Researcher: The target is a DUF3055 family protein: MMNTHAQEMIRESENKEIHLKMIEFNVRGNDVVATFLYEDLFEAEDVHLAPRPKDPMFLHVDDLEEITEALDEKGIAYHIRNDEFI

The starting binder is a nanobody: DVQLVESGGGLVQPGGSLRLSCAASGFRFGLWVTGWFRQAPGKEREFIGSISHFGSKTFYAVSEKGRFTISRDNSKNTLYLQMNSLRPEDTAVYYCAAGNEPYHESDYEYWGQGTLVTVSS

A model of the two together, with the target as the first chain:
């Protein structure tokens, strides 16, 4: 069965009202924050019809393998940022 | 400390095969794109290919035409390059690297010291 986080991300990639550009995974220790970056937010300034960006998702680093395999299969762009500093 | 250490280089006859290994330590290997580059004497370092964080995608320079295969084993923190049908023009120092993007040298942050491959009669 596909990971529920991956299903949610794929569903967002199929959103016809707002075009997902990529998903950014920020890793801090074992915690991951997935942020959704969109292509047309700058141009979607009509306050009455502006689609809402998806809120960040909170994951565990152990989820990344299954999630990224599913994203790769669907051709969904992503970056993993390793911003751990000592 | 972050380390990438290539091994498996040496002298091989044209038409031969060679498998390079790259042992990684000191960082979370599975969270990085990893790849292979090479540099012949007097030439710029050139991209050979790369493999995604968990191995689901591979990326190859067009010039390799299927002679090289990249793989990784995250349980061993190791990146591999299988080279077949070797030619004298494959003579170079081969480098492994870890980065954030699959193609551009400037996006690779960690580099090994290289292993020499010589293809000669």
């Amino acid at each position: 069965m596909m990971n529920t986080h991956a299903q949610e991300m794929i569903r967002e990639s199929e959103n016809k009202e707002i075009h997902l550009k990529m998903i950014e995974f920020n890793v801090r220790g074992n915690d991951v924050v997935a942020t959704f970056l969109y292509e047309d937010l700058f141009e979607a300034e009509d306050v009455h019809l502006a689609p809402r960006p998806k809120d960040p998702m909170f994951l565990h680093v152990d989820d990344l393998e299954e999630i990224t395999e599913a994203l790769d299969e669907k051709g969904i762009a992503y970056h993993i940022r390793n911003d751990e500093f000592i | 400390d972050v380390q990438l250490v290539e091994s498996g280089g040496g002298l091989v006859q044209p038409g031969g095969s060679l498998r390079l290994s790259c042992a990684a330590s000191g960082f979370r290997f599975g969270l990085w794109v990893t790849g292979w580059f090479r540099q012949a004497p007097g030439k710029e370092r050139e991209f050979i290919g790369s493999i995604s964080h968990f191995g689901s995608k591979t990326f190859y320079a067009v010039s390799e035409k299927g002679r090289f295969t990249i793989s990784r084993d995250n349980s061993k923190n190791t990146l591999y390059l299988q080279m077949n049908s070797l030619r004298p023009e494959d003579t170079a120092v081969y480098y492994c690297a870890a980065g954030n993007e699959p193609y551009h040298e400037s996006d690779y942050e960690y580099w090994g010291q290289g292993t020499l491959v010589t293809v000669s009669s």

Where do they meet?

Modeller: Numbering each chain sequentially, without an antibody scheme, the binder's CDR1 loop lies against target Val27, Gly29, Ile80, Asn82 and Glu84. CDR2 covers a target helix bearing Leu64, Glu65, Glu69 and Asp72, plus strand residues Tyr78 and Ile80. CDR3 reaches target His79. All structures and outcomes here are computed, not measured.

Researcher: Does Leu31Phe in CDR1 make it a weaker binder?

Modeller: Yes, it is predicted to be weaker. Leu31 rests against target Val27, Ile80 and Asn82, whereas the phenylalanine design has no reliable pose. The ring may be too bulky there.

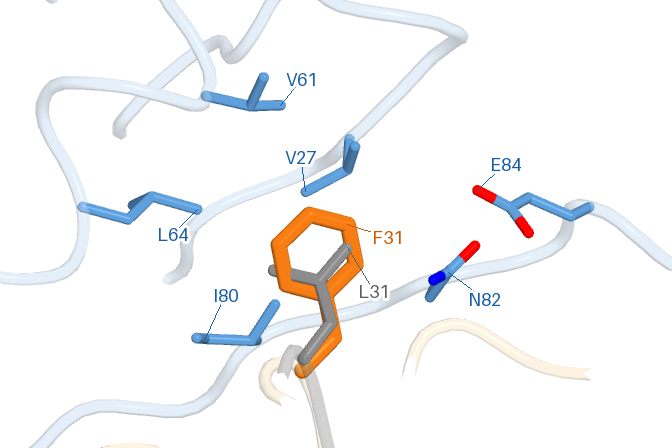
Leu31Phe, with the old side chain gray, the new one orange, and target residues including Val27, Ile80 and Asn82 blue. Here and below, any dashes link polar atoms that lie close in one sampled model; the description keeps to bonds found in a majority of the models.

Researcher: Is Ser56Arg/Glu101Tyr predicted to improve on the incumbent, our best design so far?

Modeller: No, it is roughly equal. Ser56 hydrogen-bonds to target Asp72; arginine forms a salt bridge there and hydrogen-bonds to target Thr68 and Tyr78. Tyr101 still touches target His79 but lacks glutamate's hydrogen bond. The pose shifts, making and breaking other contacts, so gains and losses may cancel. The start remains the incumbent.

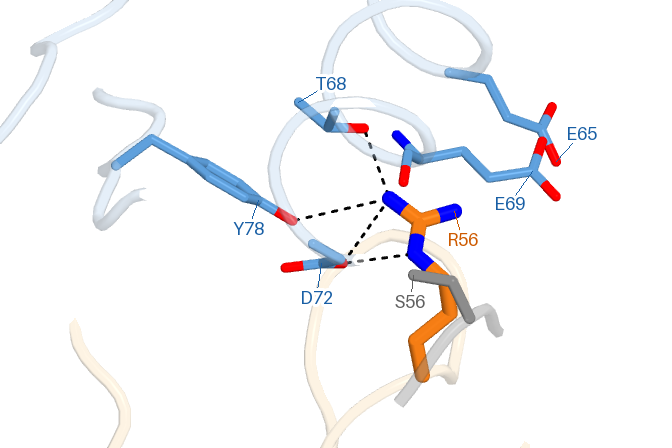
Ser56Arg beside target Thr68, Glu69, Asp72 and Tyr78.

Researcher: With Leu31Ser, should we expect improvement?

Modeller: No, expect a decline. The binder cannot be placed with confidence. Small, polar serine probably cannot replace leucine's hydrophobic contact with target Val27 and Ile80.

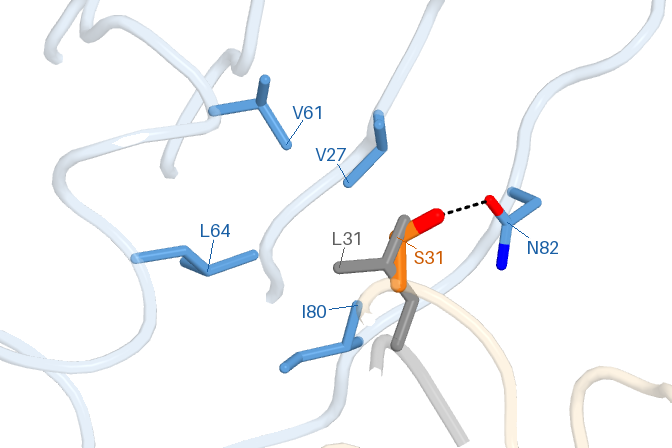
Leu31Ser near target Val27, Ile80 and Asn82.

Researcher: In which direction does Leu31Tyr push binding?

Modeller: Downward, in the prediction, with no dependable pose. Both aromatics and serine fall short, suggesting that the patch around target Ile80 suits a medium-sized aliphatic side chain.

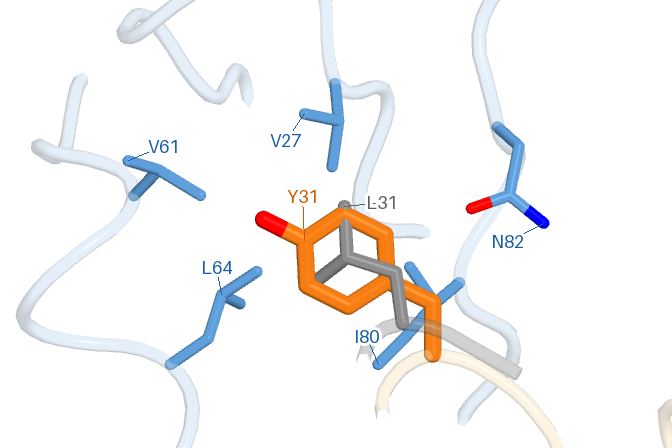
Leu31Tyr with target Val27, Val61 and Ile80.

Researcher: Imagine the incumbent with only Arg28Ser. How would its affinity compare?

Modeller: Predicted affinity is lower. Arg28 in CDR1 hydrogen-bonds to the backbone of target Gly29 and forms a salt bridge with target Glu84. Serine has neither the reach nor the charge, which may explain its uncertain pose.

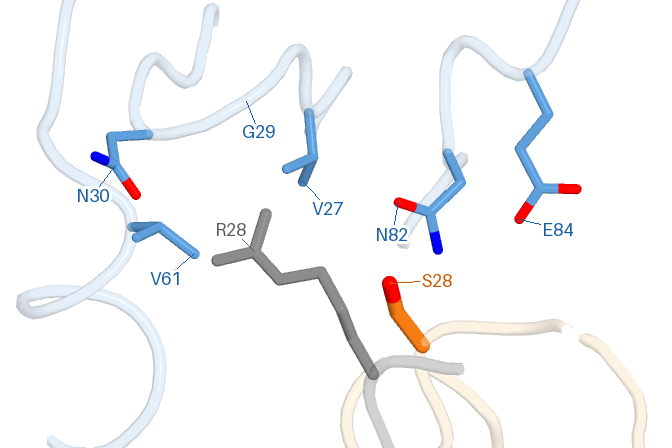
Arg28Ser near target Gly29, Asn30 and Glu84.

Researcher: True or false: the Lys57Arg design binds less tightly than the incumbent.

Modeller: False; modelled binding is roughly equal. Either residue at this CDR2 position leans on target Asp72, so charge and contact are preserved with nothing added. Lysine stays.

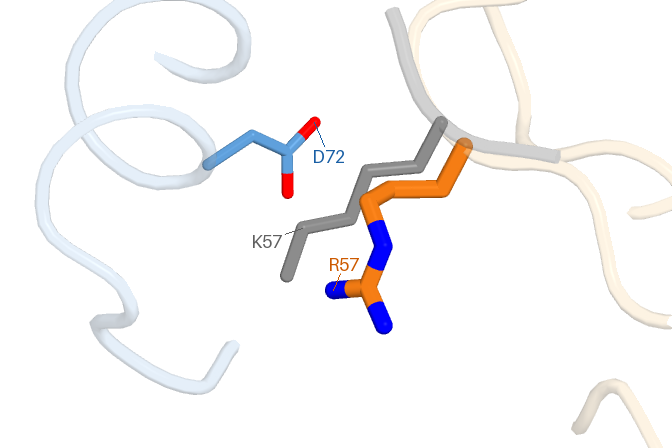
Lys57Arg beside target Asp72.

Researcher: Does Glu101Tyr alone weaken binding?

Modeller: Yes, as predicted here. Glu101 in CDR3 both touches and hydrogen-bonds to target His79, while the tyrosine design finds no convincing placement. Losing that bond may contribute.

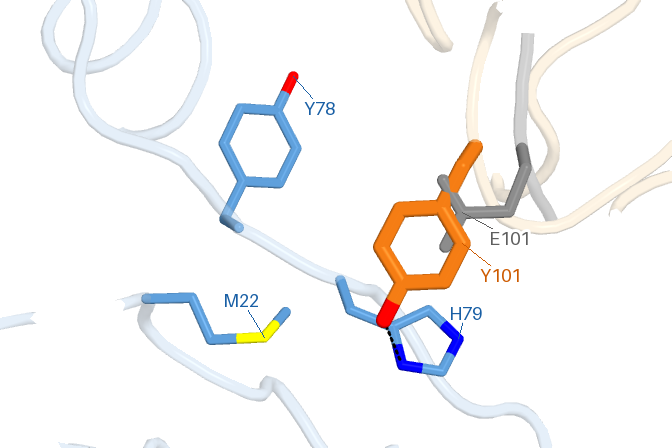
Glu101Tyr near target Met22, Tyr78 and His79.

Researcher: Is Glu101Tyr/His104Asn predicted to beat the incumbent?

Modeller: No, they are about level, and neither substitution is kept. Tyr101 lies against target His79 without the hydrogen bond. Neither histidine nor asparagine at binder position 104 steadily touches the target, so the contacts don't explain why the pair fares better than Glu101Tyr alone.

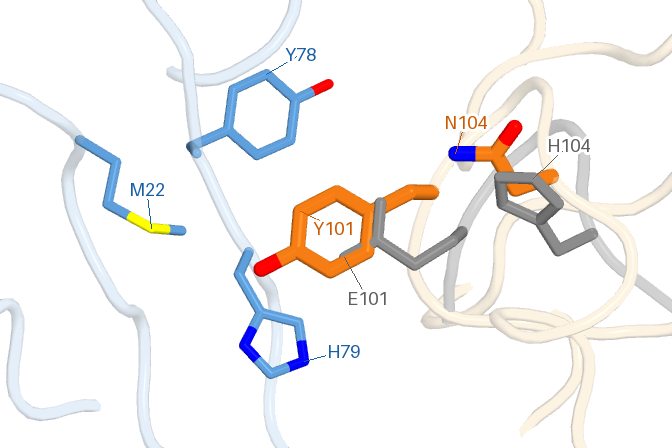
Glu101Tyr/His104Asn with target Met22, Tyr78 and His79.

Researcher: Should we expect a gain from Ser52Ala/Phe54Met in CDR2?

Modeller: No, expect a loss. Ser52 only grazes target Asp72, while Phe54 sits against target Leu64 and Glu65. The new design has no trustworthy pose. Flexible methionine may cover the helix less well than a ring, but the two substitutions cannot be judged separately.

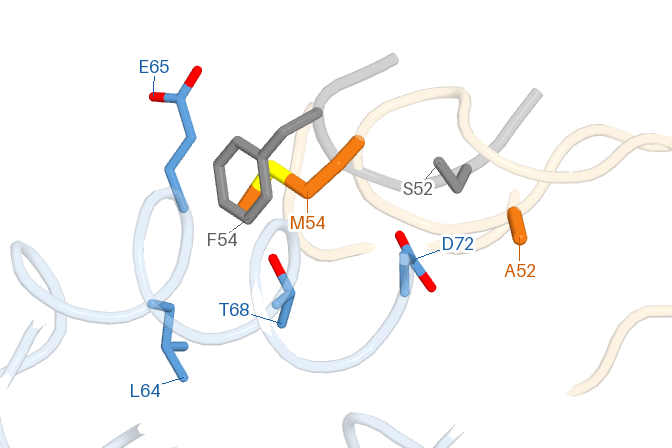
Ser52Ala/Phe54Met near target Leu64, Glu65 and Asp72.

Researcher: Which way does His53Val/Ser56Asn move binding?

Modeller: Predicted binding goes down. In CDR2, His53 contacts target Tyr78 and Ile80, and Ser56 contacts target Glu69 and Asp72. With both replaced, the pose is unresolved. Branched valine might fit the strand poorly, or asparagine might disturb the hydrogen bond to the helix.

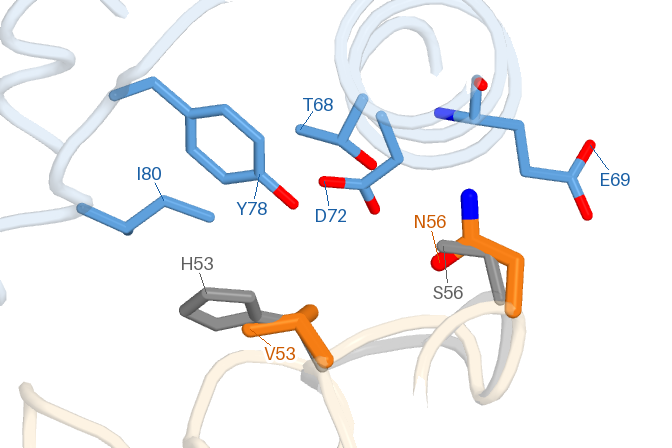
His53Val/Ser56Asn laid onto the earlier design's pose, with target Glu69, Asp72, Tyr78 and Ile80.

Researcher: Suppose the only difference is Arg28Met/Asn100Leu. How does affinity compare?

Modeller: Computed affinity is lower, and no clear pose emerges. Methionine is long but cannot reproduce arginine's polar bonds to target Gly29 and Glu84. Asn100 in CDR3 merely brushes target Ile80, though its replacement could also matter.

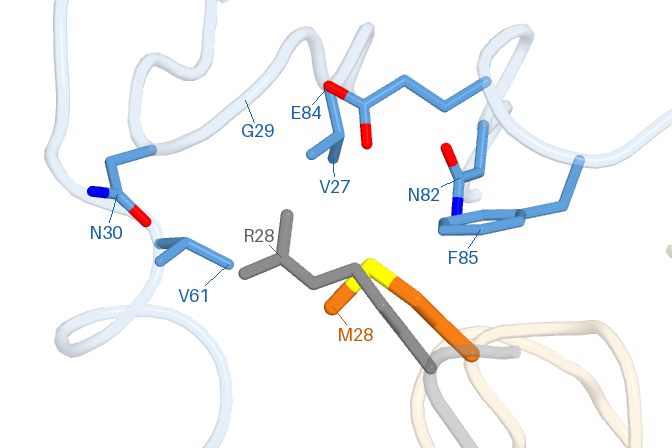
Arg28Met near target Gly29, Glu84 and Phe85.

Researcher: True or false: His53Phe/Asn100Tyr binds less tightly than the incumbent.

Modeller: True, according to the prediction. His53 meets target Tyr78 and Ile80, and Asn100 lies at the edge of the latter. Two larger rings might crowd that strand, but the pose is too uncertain to tell.

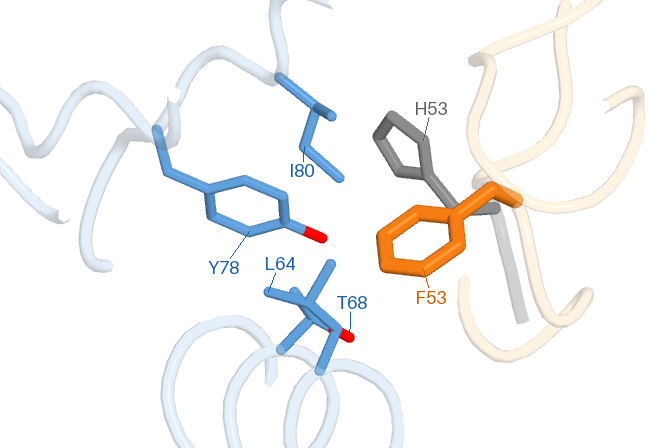
His53Phe among target Leu64, Thr68, Tyr78 and Ile80.

Researcher: Does Lys57His give a weaker binder?

Modeller: Yes, weaker binding is predicted. Lys57 touches target Asp72, while the histidine design lacks a reliable placement. Since arginine is tolerated, shorter, mostly neutral histidine may be a poorer partner for that carboxylate.

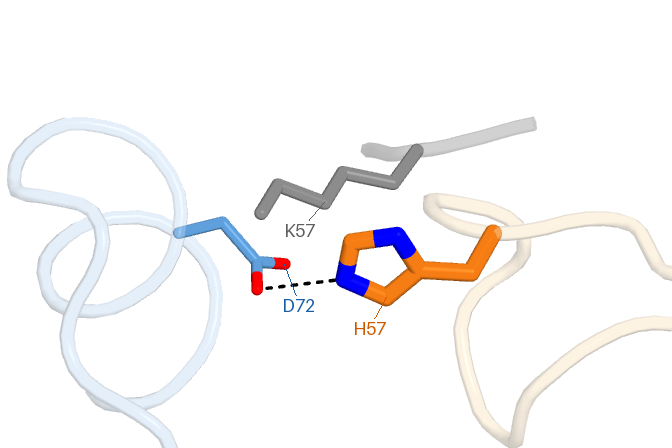
Lys57His beside target Asp72.

Researcher: Is Arg28His a predicted improvement?

Modeller: No, a step backward, again without a settled pose. Histidine can donate a hydrogen bond, but probably cannot span target Gly29 and Glu84 as arginine's long, charged side chain does.

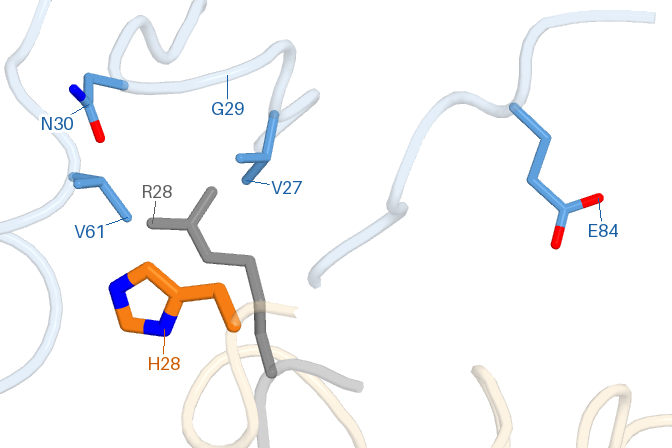
Arg28His near target Gly29, Asn30 and Glu84.

Researcher: If we introduce His53Gln/Ser56Arg, should the binder improve?

Modeller: Yes, a large improvement is expected, and this becomes the incumbent. Gln53 keeps the contact with target Ile80 but gives up target Tyr78. Arg56 still lies along target Glu69, replaces serine's hydrogen bond to target Asp72 with a salt bridge, and hydrogen-bonds to target Thr68. A long cation seems well suited to this acidic helix.

Elsewhere, binder Lys57's contact with target Asp72 becomes a salt bridge, and binder Asn100 gains hydrogen bonds to target His79 and Asn82, although binder Leu31 leaves target Val27. Those gains also appear with Ser56Arg/Glu101Tyr, suggesting that arginine promotes them. Neither substitution appears alone, however, so the credit belongs to the pair.

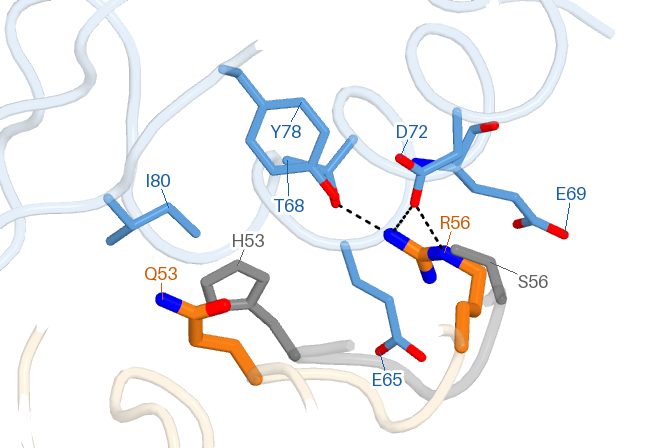
His53Gln/Ser56Arg with target Thr68, Glu69, Asp72 and Ile80.

Researcher: In which direction does Tyr110Gly push binding from there?

Modeller: Upward, in the prediction, and it is carried forward. Tyr110 in CDR3 rests on target Phe85, which glycine hardly reaches. Instead, binder Val2 and Phe27 now meet that ring, and Val2 also touches target Ile86. Removing a bulky side chain apparently lets the target's tail settle against other hydrophobic residues.

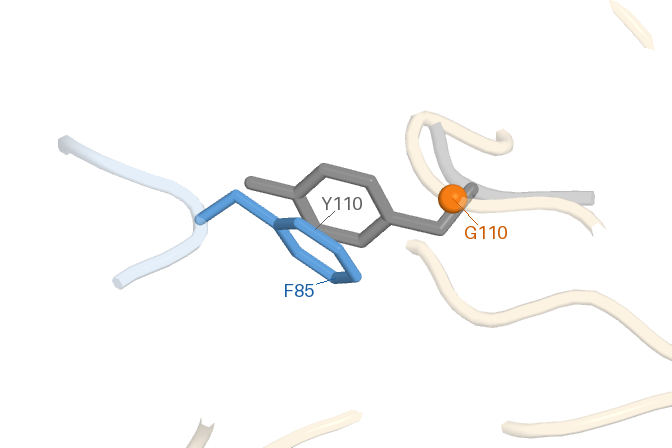
Tyr110Gly beside target Phe85.

Researcher: Imagine this incumbent with only Phe27Tyr in CDR1. How would its affinity compare?

Modeller: Predicted affinity is far lower, so phenylalanine stays. Both rings lie against target Phe85, and the contacts don't explain the drop. One possibility is that the added hydroxyl is buried without a hydrogen-bond partner.

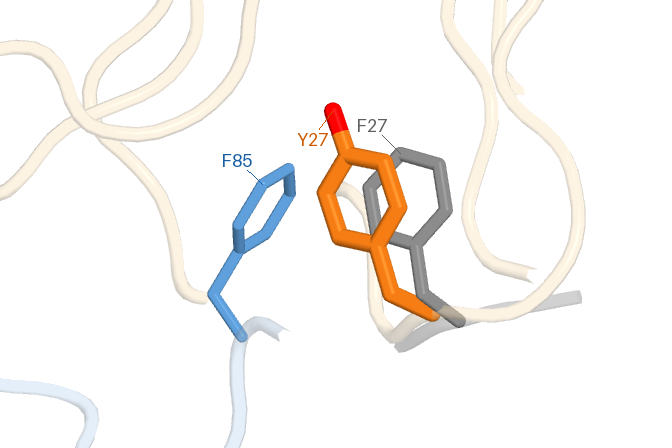
Phe27Tyr beside target Phe85.

Researcher: True or false: Lys57Asn binds less tightly than the incumbent.

Modeller: False; computed binding is about the same. A hydrogen bond to target Asp72 replaces the salt bridge. Positive charge therefore seems dispensable here, at least with binder Arg56 pairing with the same aspartate. The incumbent keeps lysine.

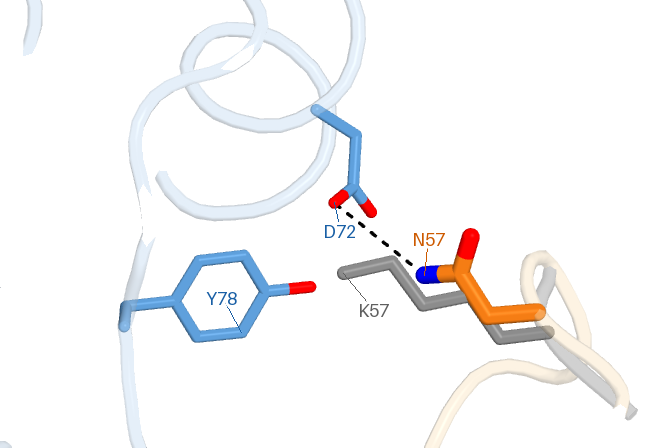
Lys57Asn near target Asp72 and Tyr78.

Researcher: Does Gly30Arg in CDR1 weaken the binder?

Modeller: No, it is predicted to bind more strongly, and the substitution is kept. Gly30 has no steady contact, whereas arginine forms a salt bridge with target Asp62. It probably helps by engaging another acidic residue on the helix.

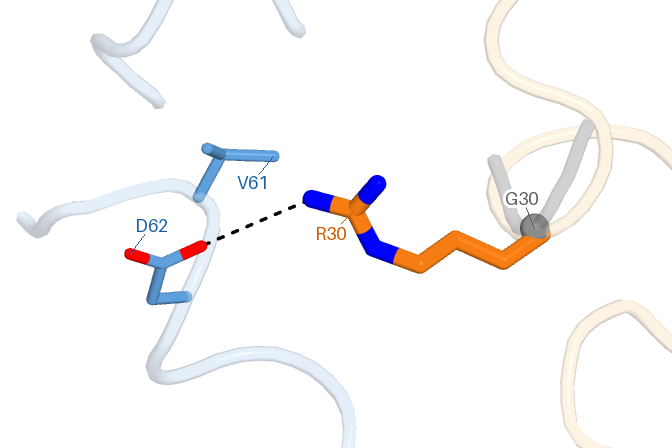
Gly30Arg near target Val61 and Asp62.

Researcher: Which design is best overall?

Modeller: Gly30Arg/His53Gln/Ser56Arg/Tyr110Gly, which ranks far above the start and has a confidently predicted interface. Its sequence is: DVQLVESGGGLVQPGGSLRLSCAASGFRFRLWVTGWFRQAPGKEREFIGSISQFGRKTFYAVSEKGRFTISRDNSKNTLYLQMNSLRPEDTAVYYCAAGNEPYHESDYEGWGQGTLVTVSS

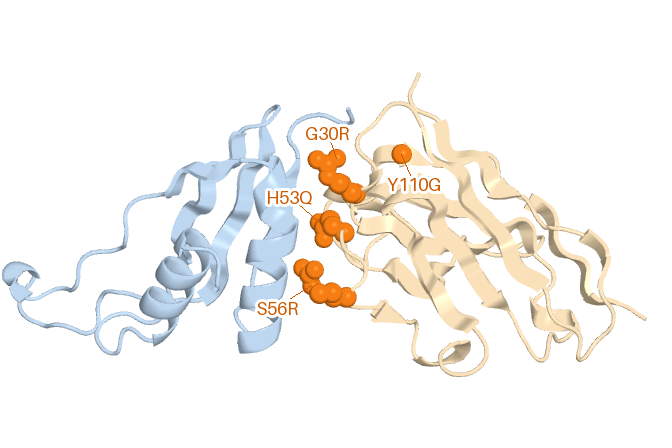
The whole final complex, with the target pale blue, the binder pale orange, and side chains that differ from the start as orange spheres.

Researcher: What does this target want from a binder?

Modeller: Along the acidic helix, the predictions favor long, positive side chains: binder Arg30 for target Asp62, and binder Arg56 for target Thr68, Glu69 and Asp72. The latter is favored together with Gln53, which meets target Ile80. Binder position 57 accepts lysine, arginine or asparagine in the backgrounds examined.

They also favor hydrophobic contacts of the right size. In the best design, binder Leu31 meets target Val61, and binder Phe54 covers target Leu64 and Glu65. Binder Val2, Phe27, Trp32 and Ala98 surround target Phe85, with Gly110 apparently leaving room.

Polar bonds complete the modelled interface. Binder Arg28 now bonds to target Gly29, Asn30 and, backbone to backbone, Ile86. Binder Asn100 bonds to target His79 and Asn82, and binder Glu101 pairs with target Arg81.

On the binder, the predictions disfavor tyrosine at 27 especially, along with replacing Arg28, serine or the tested aromatics at 31, histidine at 57, and tyrosine alone at 101. Ser52Ala/Phe54Met, His53Val/Ser56Asn and His53Phe/Asn100Tyr are disfavored as pairs, with the share of each substitution unknown.